# Editing a nanobody against a CENP-V/GFA domain-containing protein

Target, a CENP-V/GFA domain-containing protein from Gammaproteobacteria: MADEIHGGCRCGGIRYKTTPTPIYQLLCYCTDCQTIGGSANYAAYGVPIETIILTKGKPHTFSIKADSGRTNSRRFCTDCGTQVWAQIDELGLASVNAFSLDDSTHFQPDSNHCSENAPDWARVDNELNERPRTAKTSH

Starting nanobody binder, numbered sequentially along the chain: EVQLVESGGGLVQPGGSLRLSCAASGGTIKNLILGWFRQAPGKEREFVAAINLGKGVTAYADSVKGRFTISADNSKNTAYLQMNSLKPEDTAVYYCAKIDYEDVTDWGQGTLVTVSS

Predicted complex (target, then binder):
Amino acid sequence: MADEIHGGCRCGGIRYKTTPTPIYQLLCYCTDCQTIGGSANYAAYGVPIETIILTKGKPHTFSIKADSGRTNSRRFCTDCGTQVWAQIDELGLASVNAFSLDDSTHFQPDSNHCSENAPDWARVDNELNERPRTAKTSH
Amino acid sequence: EVQLVESGGGLVQPGGSLRLSCAASGGTIKNLILGWFRQAPGKEREFVAAINLGKGVTAYADSVKGRFTISADNSKNTAYLQMNSLKPEDTAVYYCAKIDYEDVTDWGQGTLVTVSS
């Protein structure tokens, strides 16, 4: 079916497919994302967990219980270190690492999260934060 | 803080249809994502469908894809869930939710959908 997109870890040991229609696409600057990813932000491609289907390999899981009481489980490859997605089982939602997708042009972020945590040297695109709400009705 | 009011639940025969509504008030629609979750007796609450009102982008759980359609009326800050080809396993309390990234920040009171002969 042309109704799916594919991704995986850097070494190819983990492969998956998921939906081309994400519920959210954003750049997250929260400190957990910064620490775990080693970057100013995390490129979150949001989908229902059940739309993620493993086609090769089995990622390991690292879980932290957030202050909210929900468990955030990050799925990664132990051979190459790639985080392929993070999931919140209590909500049935996952944030796929957009750069683990085979074709990252599917990732079109329209908002930021926790942009207050962006380092001074990291440029935050404020037009992303405004485009979805003020979507053009004419050209 | 956003207030969410569901309506449209009821009793329907297998194969039938229902349309749920979720009206959001008291907030801005900037980056507003409304979703439907459902909880059957003795089961965990599960994701059903969501719509990003600003972009019109939709997402569905695999179990309802092809049978349910979510849509929106942005002038009313309202999401609709058209549920077709209903099955007994669709019986649940359906909750509207405001989805904010990896969290639900607001829940509606729920509307009961019963699919039974």

Every structure and every effect on binding here is a computed prediction, not a measurement.

## 1. Y101W and E102F

Q: Is predicted binding tighter or looser after editing Y to W at position 101 and E to F at position 102, both in the binder's CDR3?

A: Looser. W101 hydrogen-bonds to target H113 but loses the tyrosine's contacts with target C28 and A44. F102 reaches target A86 but gives up a hydrogen bond to target S95. Either larger ring may fit poorly. The starting design remains the parent sequence, the best so far and the basis for the next variant.

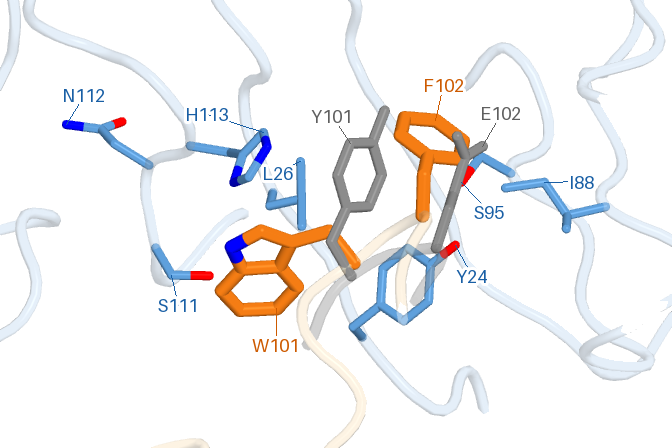
Y101W and E102F, with old side chains gray, new ones orange, and target residues including Y24, S95 and H113 blue. In every panel, a dashed line is a polar contact in that particular model; a bond that most other predictions lack is treated as absent in the text.

## 2. T58N and Y101F

Q: Is the variant with T to N at position 58 (CDR2) and Y to F at position 101 (CDR3) predicted to improve on the parent sequence?

A: No, it is roughly equal and is not kept. Either residue at 58 only grazes target T21. F101 preserves the contacts with target Y24, L26, C28, A44 and H113, suggesting that the ring matters more than the hydroxyl.

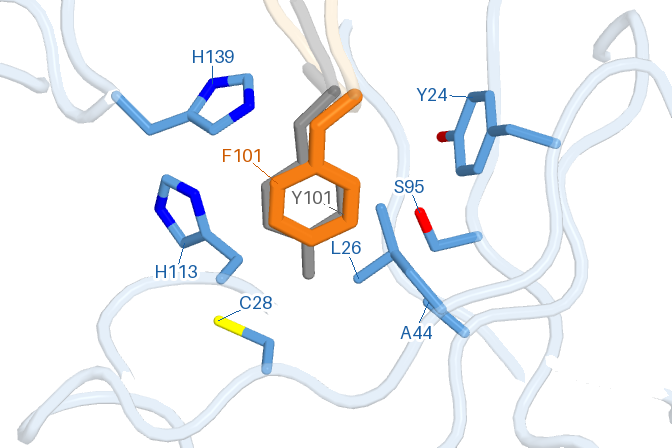
Y101F among target Y24, L26, C28, A44 and H113.

## 3. T28N and Y101W

Q: Is editing T to N at position 28 (CDR1) and Y to W at position 101 (CDR3) harmful or helpful to predicted binding?

A: Harmful, apparently, so the parent sequence stands. Binder position 28 has no lasting target contact before or after. W101 keeps the tyrosine's partners and adds target S95, so the contacts alone do not explain the decline.

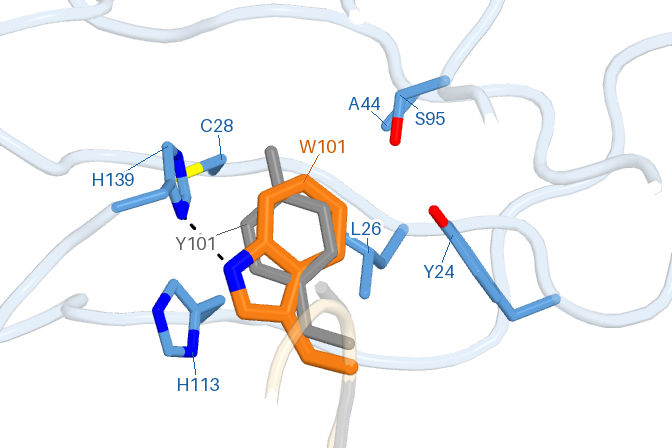
Y101W among target Y24, L26, C28, A44, S95 and H113.

## 4. T28N and E102Q

Q: Is this binder improved by T to N at position 28 (CDR1) and E to Q at position 102 (CDR3)?

A: It appears not; predicted binding hardly changes, and neither edit is kept. Binder N28 makes no stable contact. Q102 still rests against target I88 but lacks the hydrogen bond to target S95. Elsewhere, packing is lost between binder A59 and target I23, and between binder D62 and target E50.

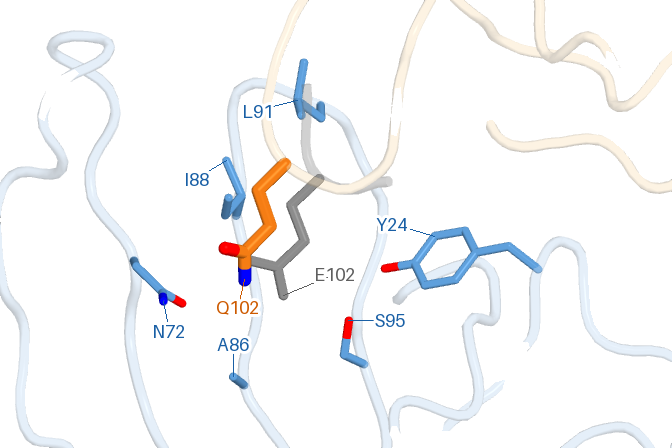
E102Q near target Y24, I88, L91 and S95.

## 5. E102Q

Q: Tighter or looser predicted binding after E to Q at position 102 (CDR3) alone?

A: Neither, really, and the parent sequence stays. Q102 again keeps target I88 and loses the bond to target S95, while binder K30 gains a hydrogen bond to target N129. The negative charge at 102 seems dispensable. The similar result in variant 4 suggests that T28N is neutral, which points to tryptophan as the problem in variant 3.

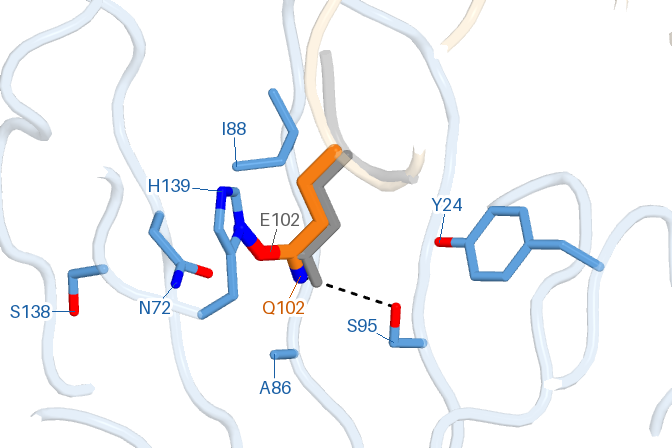
E102Q near target N72, A86, I88 and S95.

## 6. E102N and V104A

Q: Are E to N at position 102 and V to A at position 104, both in CDR3, predicted to improve on the parent sequence?

A: Yes, an improvement, and both edits carry forward. The shorter, neutral N102 keeps the contact with target I88 and the hydrogen bond to target S95. A104 trades valine's contact with target L91 for a backbone hydrogen bond to target R70. Smaller side chains may let the loop settle closer, although neither edit is tested alone. The gain comes despite binder R45 nearing the like-charged target R70.

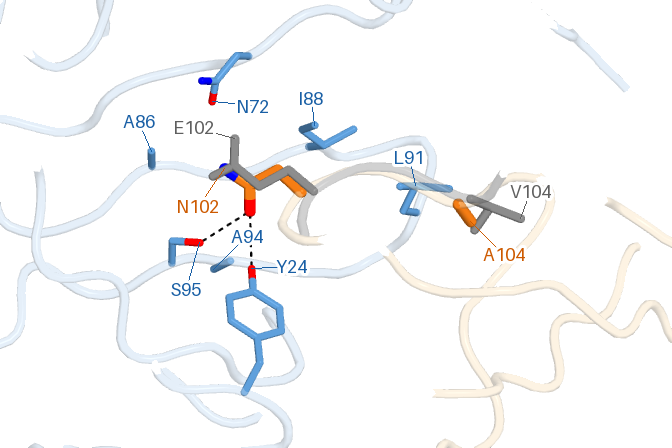
E102N and V104A with target Y24, I88, L91 and S95.

## 7. G54Y and D100M

Q: Is editing G to Y at position 54 (CDR2) and D to M at position 100 (CDR3) harmful or helpful to modelled binding?

A: Helpful, apparently, and both join the parent sequence. Y54 lies against target D110, where glycine had no regular partner. D100 only brushed target P132, and M100 only brushes target Y24. Binder I33 and I99 now also meet target Y24, and binder Y101 reaches target C33. The added aromatic surface, the removed charge or both could be responsible.

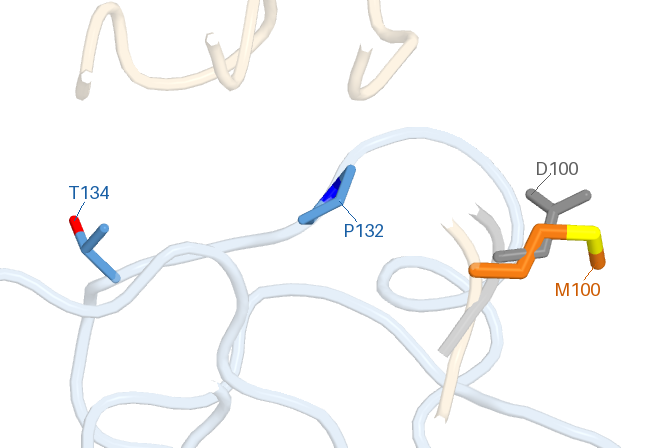
D100M with target P132 and T134.

## 8. A104F

Q: Is this binder improved by A to F at position 104 (CDR3)?

A: It appears not; predicted binding worsens sharply, and the edit is dropped. In the parent sequence, A104 touches target L91 and hydrogen-bonds through its backbone to target R70. F104 merely leans on that arginine, while binder I99 loses its packing, and N102 its backbone bond, with target Y24. The ring is probably too bulky for the loop to stay seated.

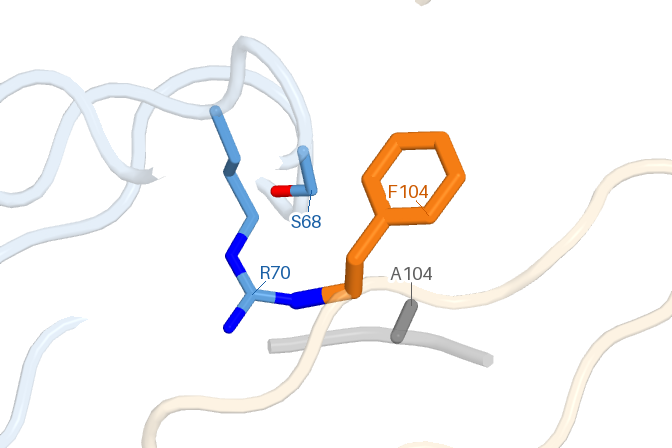
A104F beside target S68 and R70, with the old binder laid onto the new pose.

## 9. L53V

Q: Is binding expected to be tighter or looser after L to V at position 53 (CDR2)?

A: Tighter, and V53 enters the parent sequence. Neither side chain holds a contact with the target, so the effect is presumably indirect. Binder Y54 gains a hydrogen bond to target D110, and binder N31 meets target P132. The smaller, beta-branched valine may help position its neighbours.

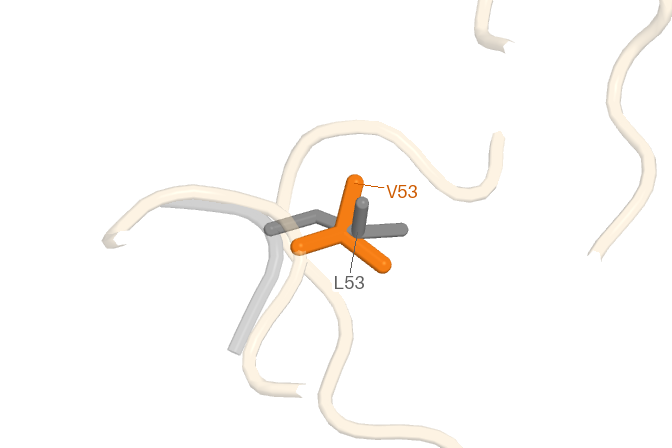
L53V, with no target residue close enough to be drawn.

## 10. I99F

Q: Is the variant with I to F at position 99 (CDR3) predicted to improve on the parent sequence?

A: No, it is a large step backward and is discarded. I99 contacts target Y24 and L93, whereas F99 leaves Y24 for target L91. Binder A104 loses its own contact with L91. Both side chains are hydrophobic, so size and shape are the likely trouble.

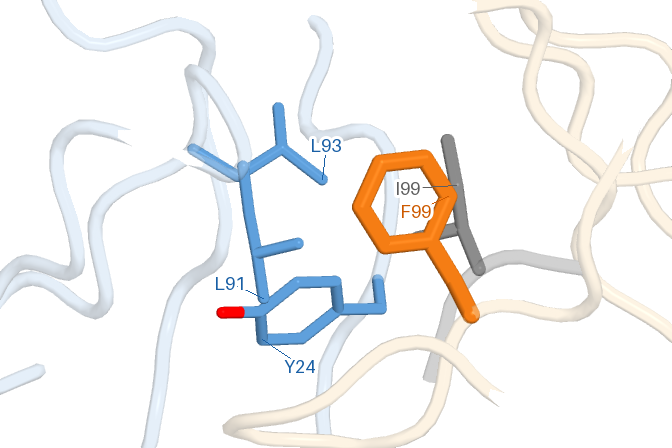
I99F with target Y24, L91 and L93.

## 11. M100D and A104V

Q: Is editing M to D at position 100 and A to V at position 104, both in CDR3, harmful or helpful to predicted binding?

A: Very harmful, apparently, so neither starting residue is restored. In the parent sequence, M100 now lies against target T134 and A135, while aspartate only skims that region. V104 touches target L91 but lacks the backbone bond to target R70. Either loss could matter, and the pairing does not separate them.

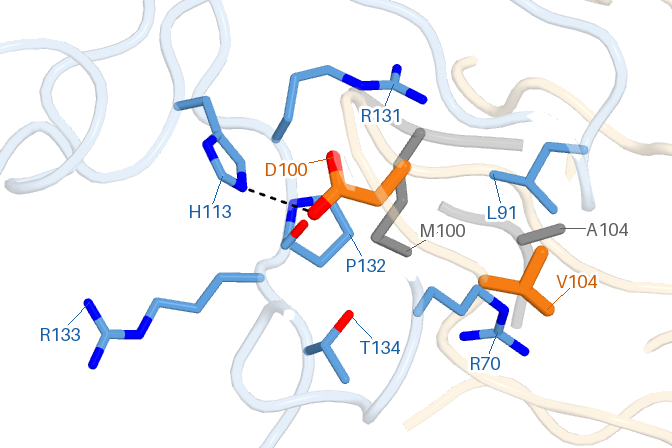
M100D and A104V with target R70, L91, H113 and R131 through T134.

## 12. A50Y and A59N

Q: Is this binder improved by A to Y at position 50 and A to N at position 59, both in CDR2?

A: It appears not; computed binding worsens, and both alanines stay. Binder Y50 keeps target I23, adds P48 and L93, and hydrogen-bonds to the backbone of target L91. N59 leaves target I23 and bonds to the backbone of target T21. However, binder F47 and I99 both lose target L93, so the new contacts may displace more useful ones.

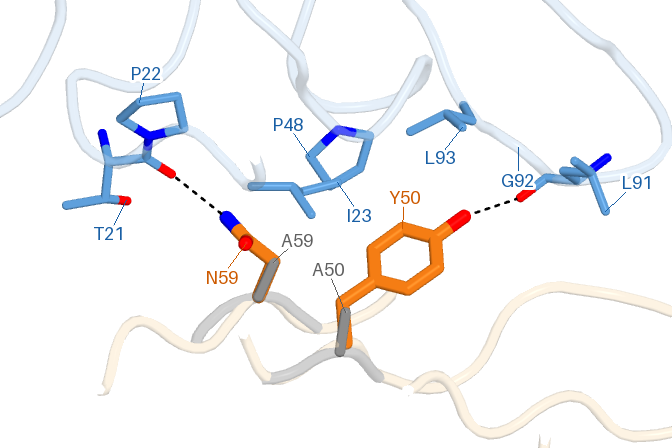
A50Y and A59N with target T21, I23, P48, L91 and L93.

## 13. M100Q and D103K

Q: Tighter or looser predicted binding after M to Q at position 100 and D to K at position 103, both in CDR3?

A: Much looser, and the variant is set aside. Q100 gives up target T134 and A135 and only grazes H113. K103 loses aspartate's salt bridge to target R70, and the binder shifts on the target. Reversing the charge near an arginine is a plausible cause, though losing methionine may contribute.

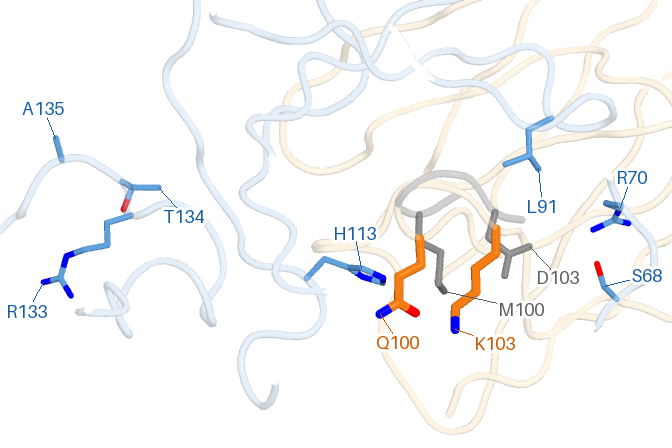
M100Q and D103K with target R70, L91, H113, T134 and A135.

## 14. I99V and Y101P

Q: Are I to V at position 99 and Y to P at position 101, both in CDR3, predicted to improve on the parent sequence?

A: No, a step backward, and neither is kept. V99 retains target L93 but not Y24. P101 retains target L26, C28 and H113 but loses Y24, C33, A44 and S95. The smaller residues probably cover this surface less well, and proline may also constrain the loop.

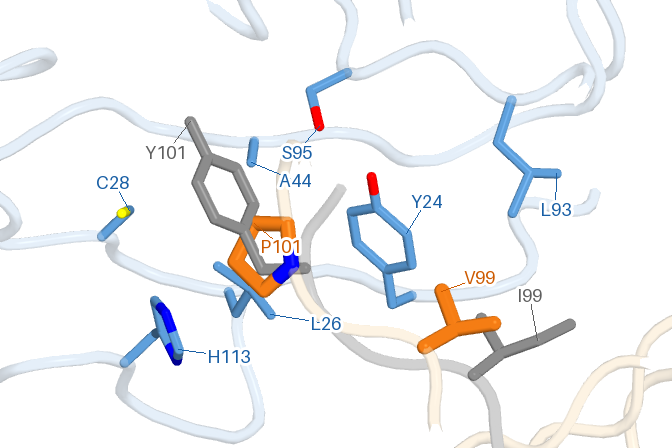
Y101P and I99V with target Y24, L26, C28, L93 and H113.

## 15. N31V and Y101Q

Q: Is editing N to V at position 31 (CDR1) and Y to Q at position 101 (CDR3) harmful or helpful to modelled binding?

A: Harmful, apparently, leaving the parent sequence unchanged. V31 loses asparagine's contact with target P132. Q101 hydrogen-bonds to target Y24 and S95 but no longer reaches target C33 or H113. The polar bonds may not repay the lost packing at the two positions.

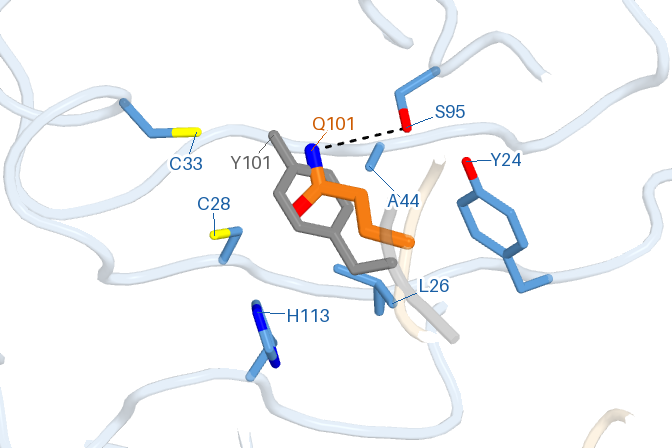
Y101Q with target Y24, C33, S95 and H113.

## 16. I33H and A104G

Q: Is this binder improved by I to H at position 33 (CDR1) and A to G at position 104 (CDR3)?

A: It appears not; predicted binding worsens greatly, and both edits are dropped. Binder H33 keeps target Y24 but loses I23. G104 loses both the bond to target R70 and the contact with target L91. The binder moves, and its Y54 parts from target D110. Added polarity at 33 or added flexibility at 104 could unseat it.

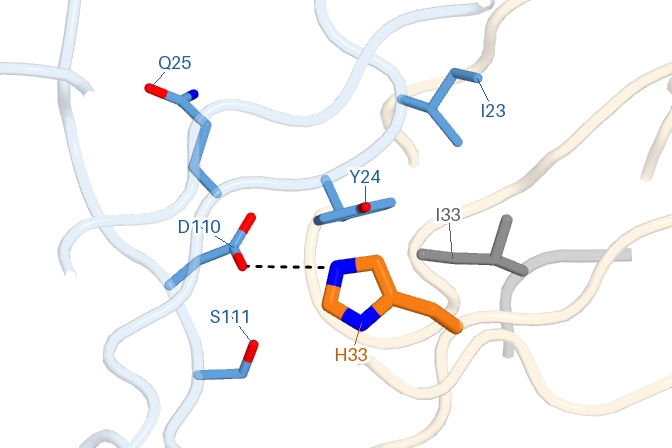
I33H with target I23, Y24 and D110.

## 17. K55N and Y101H

Q: Is predicted binding tighter or looser after K to N at position 55 (CDR2) and Y to H at position 101 (CDR3)?

A: Looser, so the parent sequence stands. Neutral N55 cannot keep lysine's salt bridge with target D110, and binder Y54 also lets go of that aspartate. H101 gains target Y42 and a hydrogen bond to S95 but loses target Y24 and H113. Either site could account for the decline.

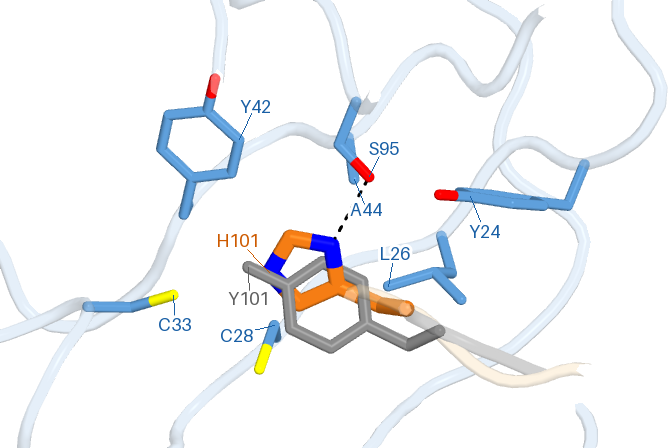
Y101H with target Y24, L26, C28, Y42 and S95.

## 18. Y54I and D103V

Q: Is the variant with Y to I at position 54 (CDR2) and D to V at position 103 (CDR3) predicted to improve on the parent sequence?

A: No, it is a large step backward and is not kept. I54 loses tyrosine's contacts with target D110 and R131, and V103 cannot form the salt bridge to target R70. The binder shifts, plausibly because aliphatic side chains cannot replace polar links to these charged residues.

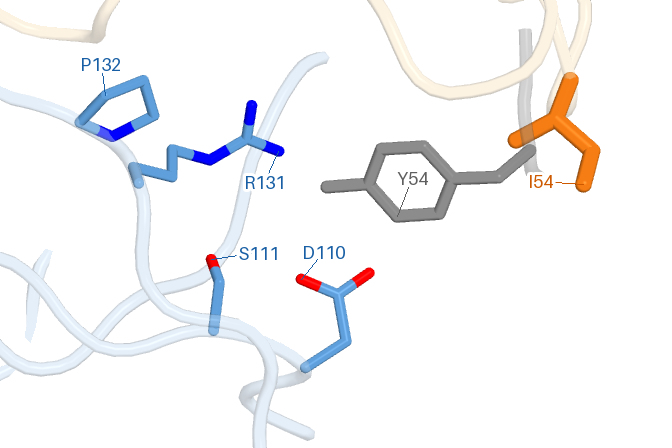
Y54I with target D110, S111, R131 and P132.

## What this target wants from a binder

The best design comes from variant 9. It carries L53V, G54Y, D100M, E102N and V104A, and is predicted to bind far better than the start, with a confidently modelled interface.

Final sequence: EVQLVESGGGLVQPGGSLRLSCAASGGTIKNLILGWFRQAPGKEREFVAAINVYKGVTAYADSVKGRFTISADNSKNTAYLQMNSLKPEDTAVYYCAKIMYNDATDWGQGTLVTVSS

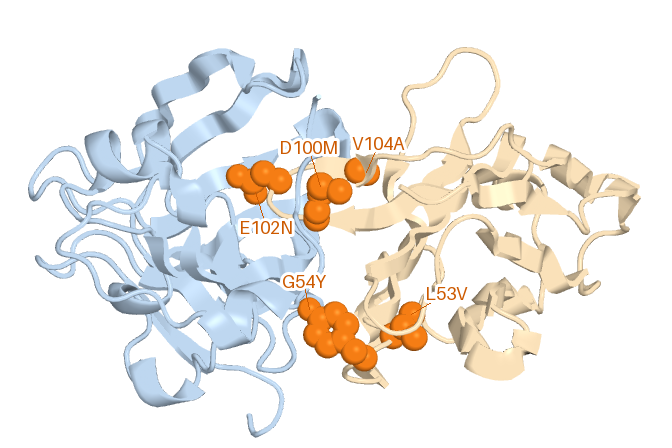
The final complex, with the target pale blue, the binder pale orange, and side chains that differ from the start as orange spheres.

The predictions favor a closely fitted CDR3. Binder position 101 suits tyrosine, or apparently phenylalanine, against target Y24, L26, C28, A44 and H113. Isoleucine at 99 spans target Y24 and L93, and methionine at 100 reaches target T134 and A135. Asparagine at 102 hydrogen-bonds to target Y24 and S95. Aspartate at 103 and a small alanine at 104 together engage target R70.

Outside CDR3, they favor tyrosine at binder position 54 and lysine at 55 facing target D110, with valine beside them at 53. Nonpolar binder I33, A50 and A59 cover target I23, while framework F37, F47 and W107 cover the patch around target L91 and L93.

The clearest thing to avoid is a bulky phenylalanine at 99 or 104, each tested alone. Paired edits argue, less directly, against tryptophan, proline, glutamine or histidine at 101, glycine at 104, larger residues at 50 and 59, and removing the charged partners of target R70 and D110. Overall, the predictions favor side chains that add contact without displacing what already fits.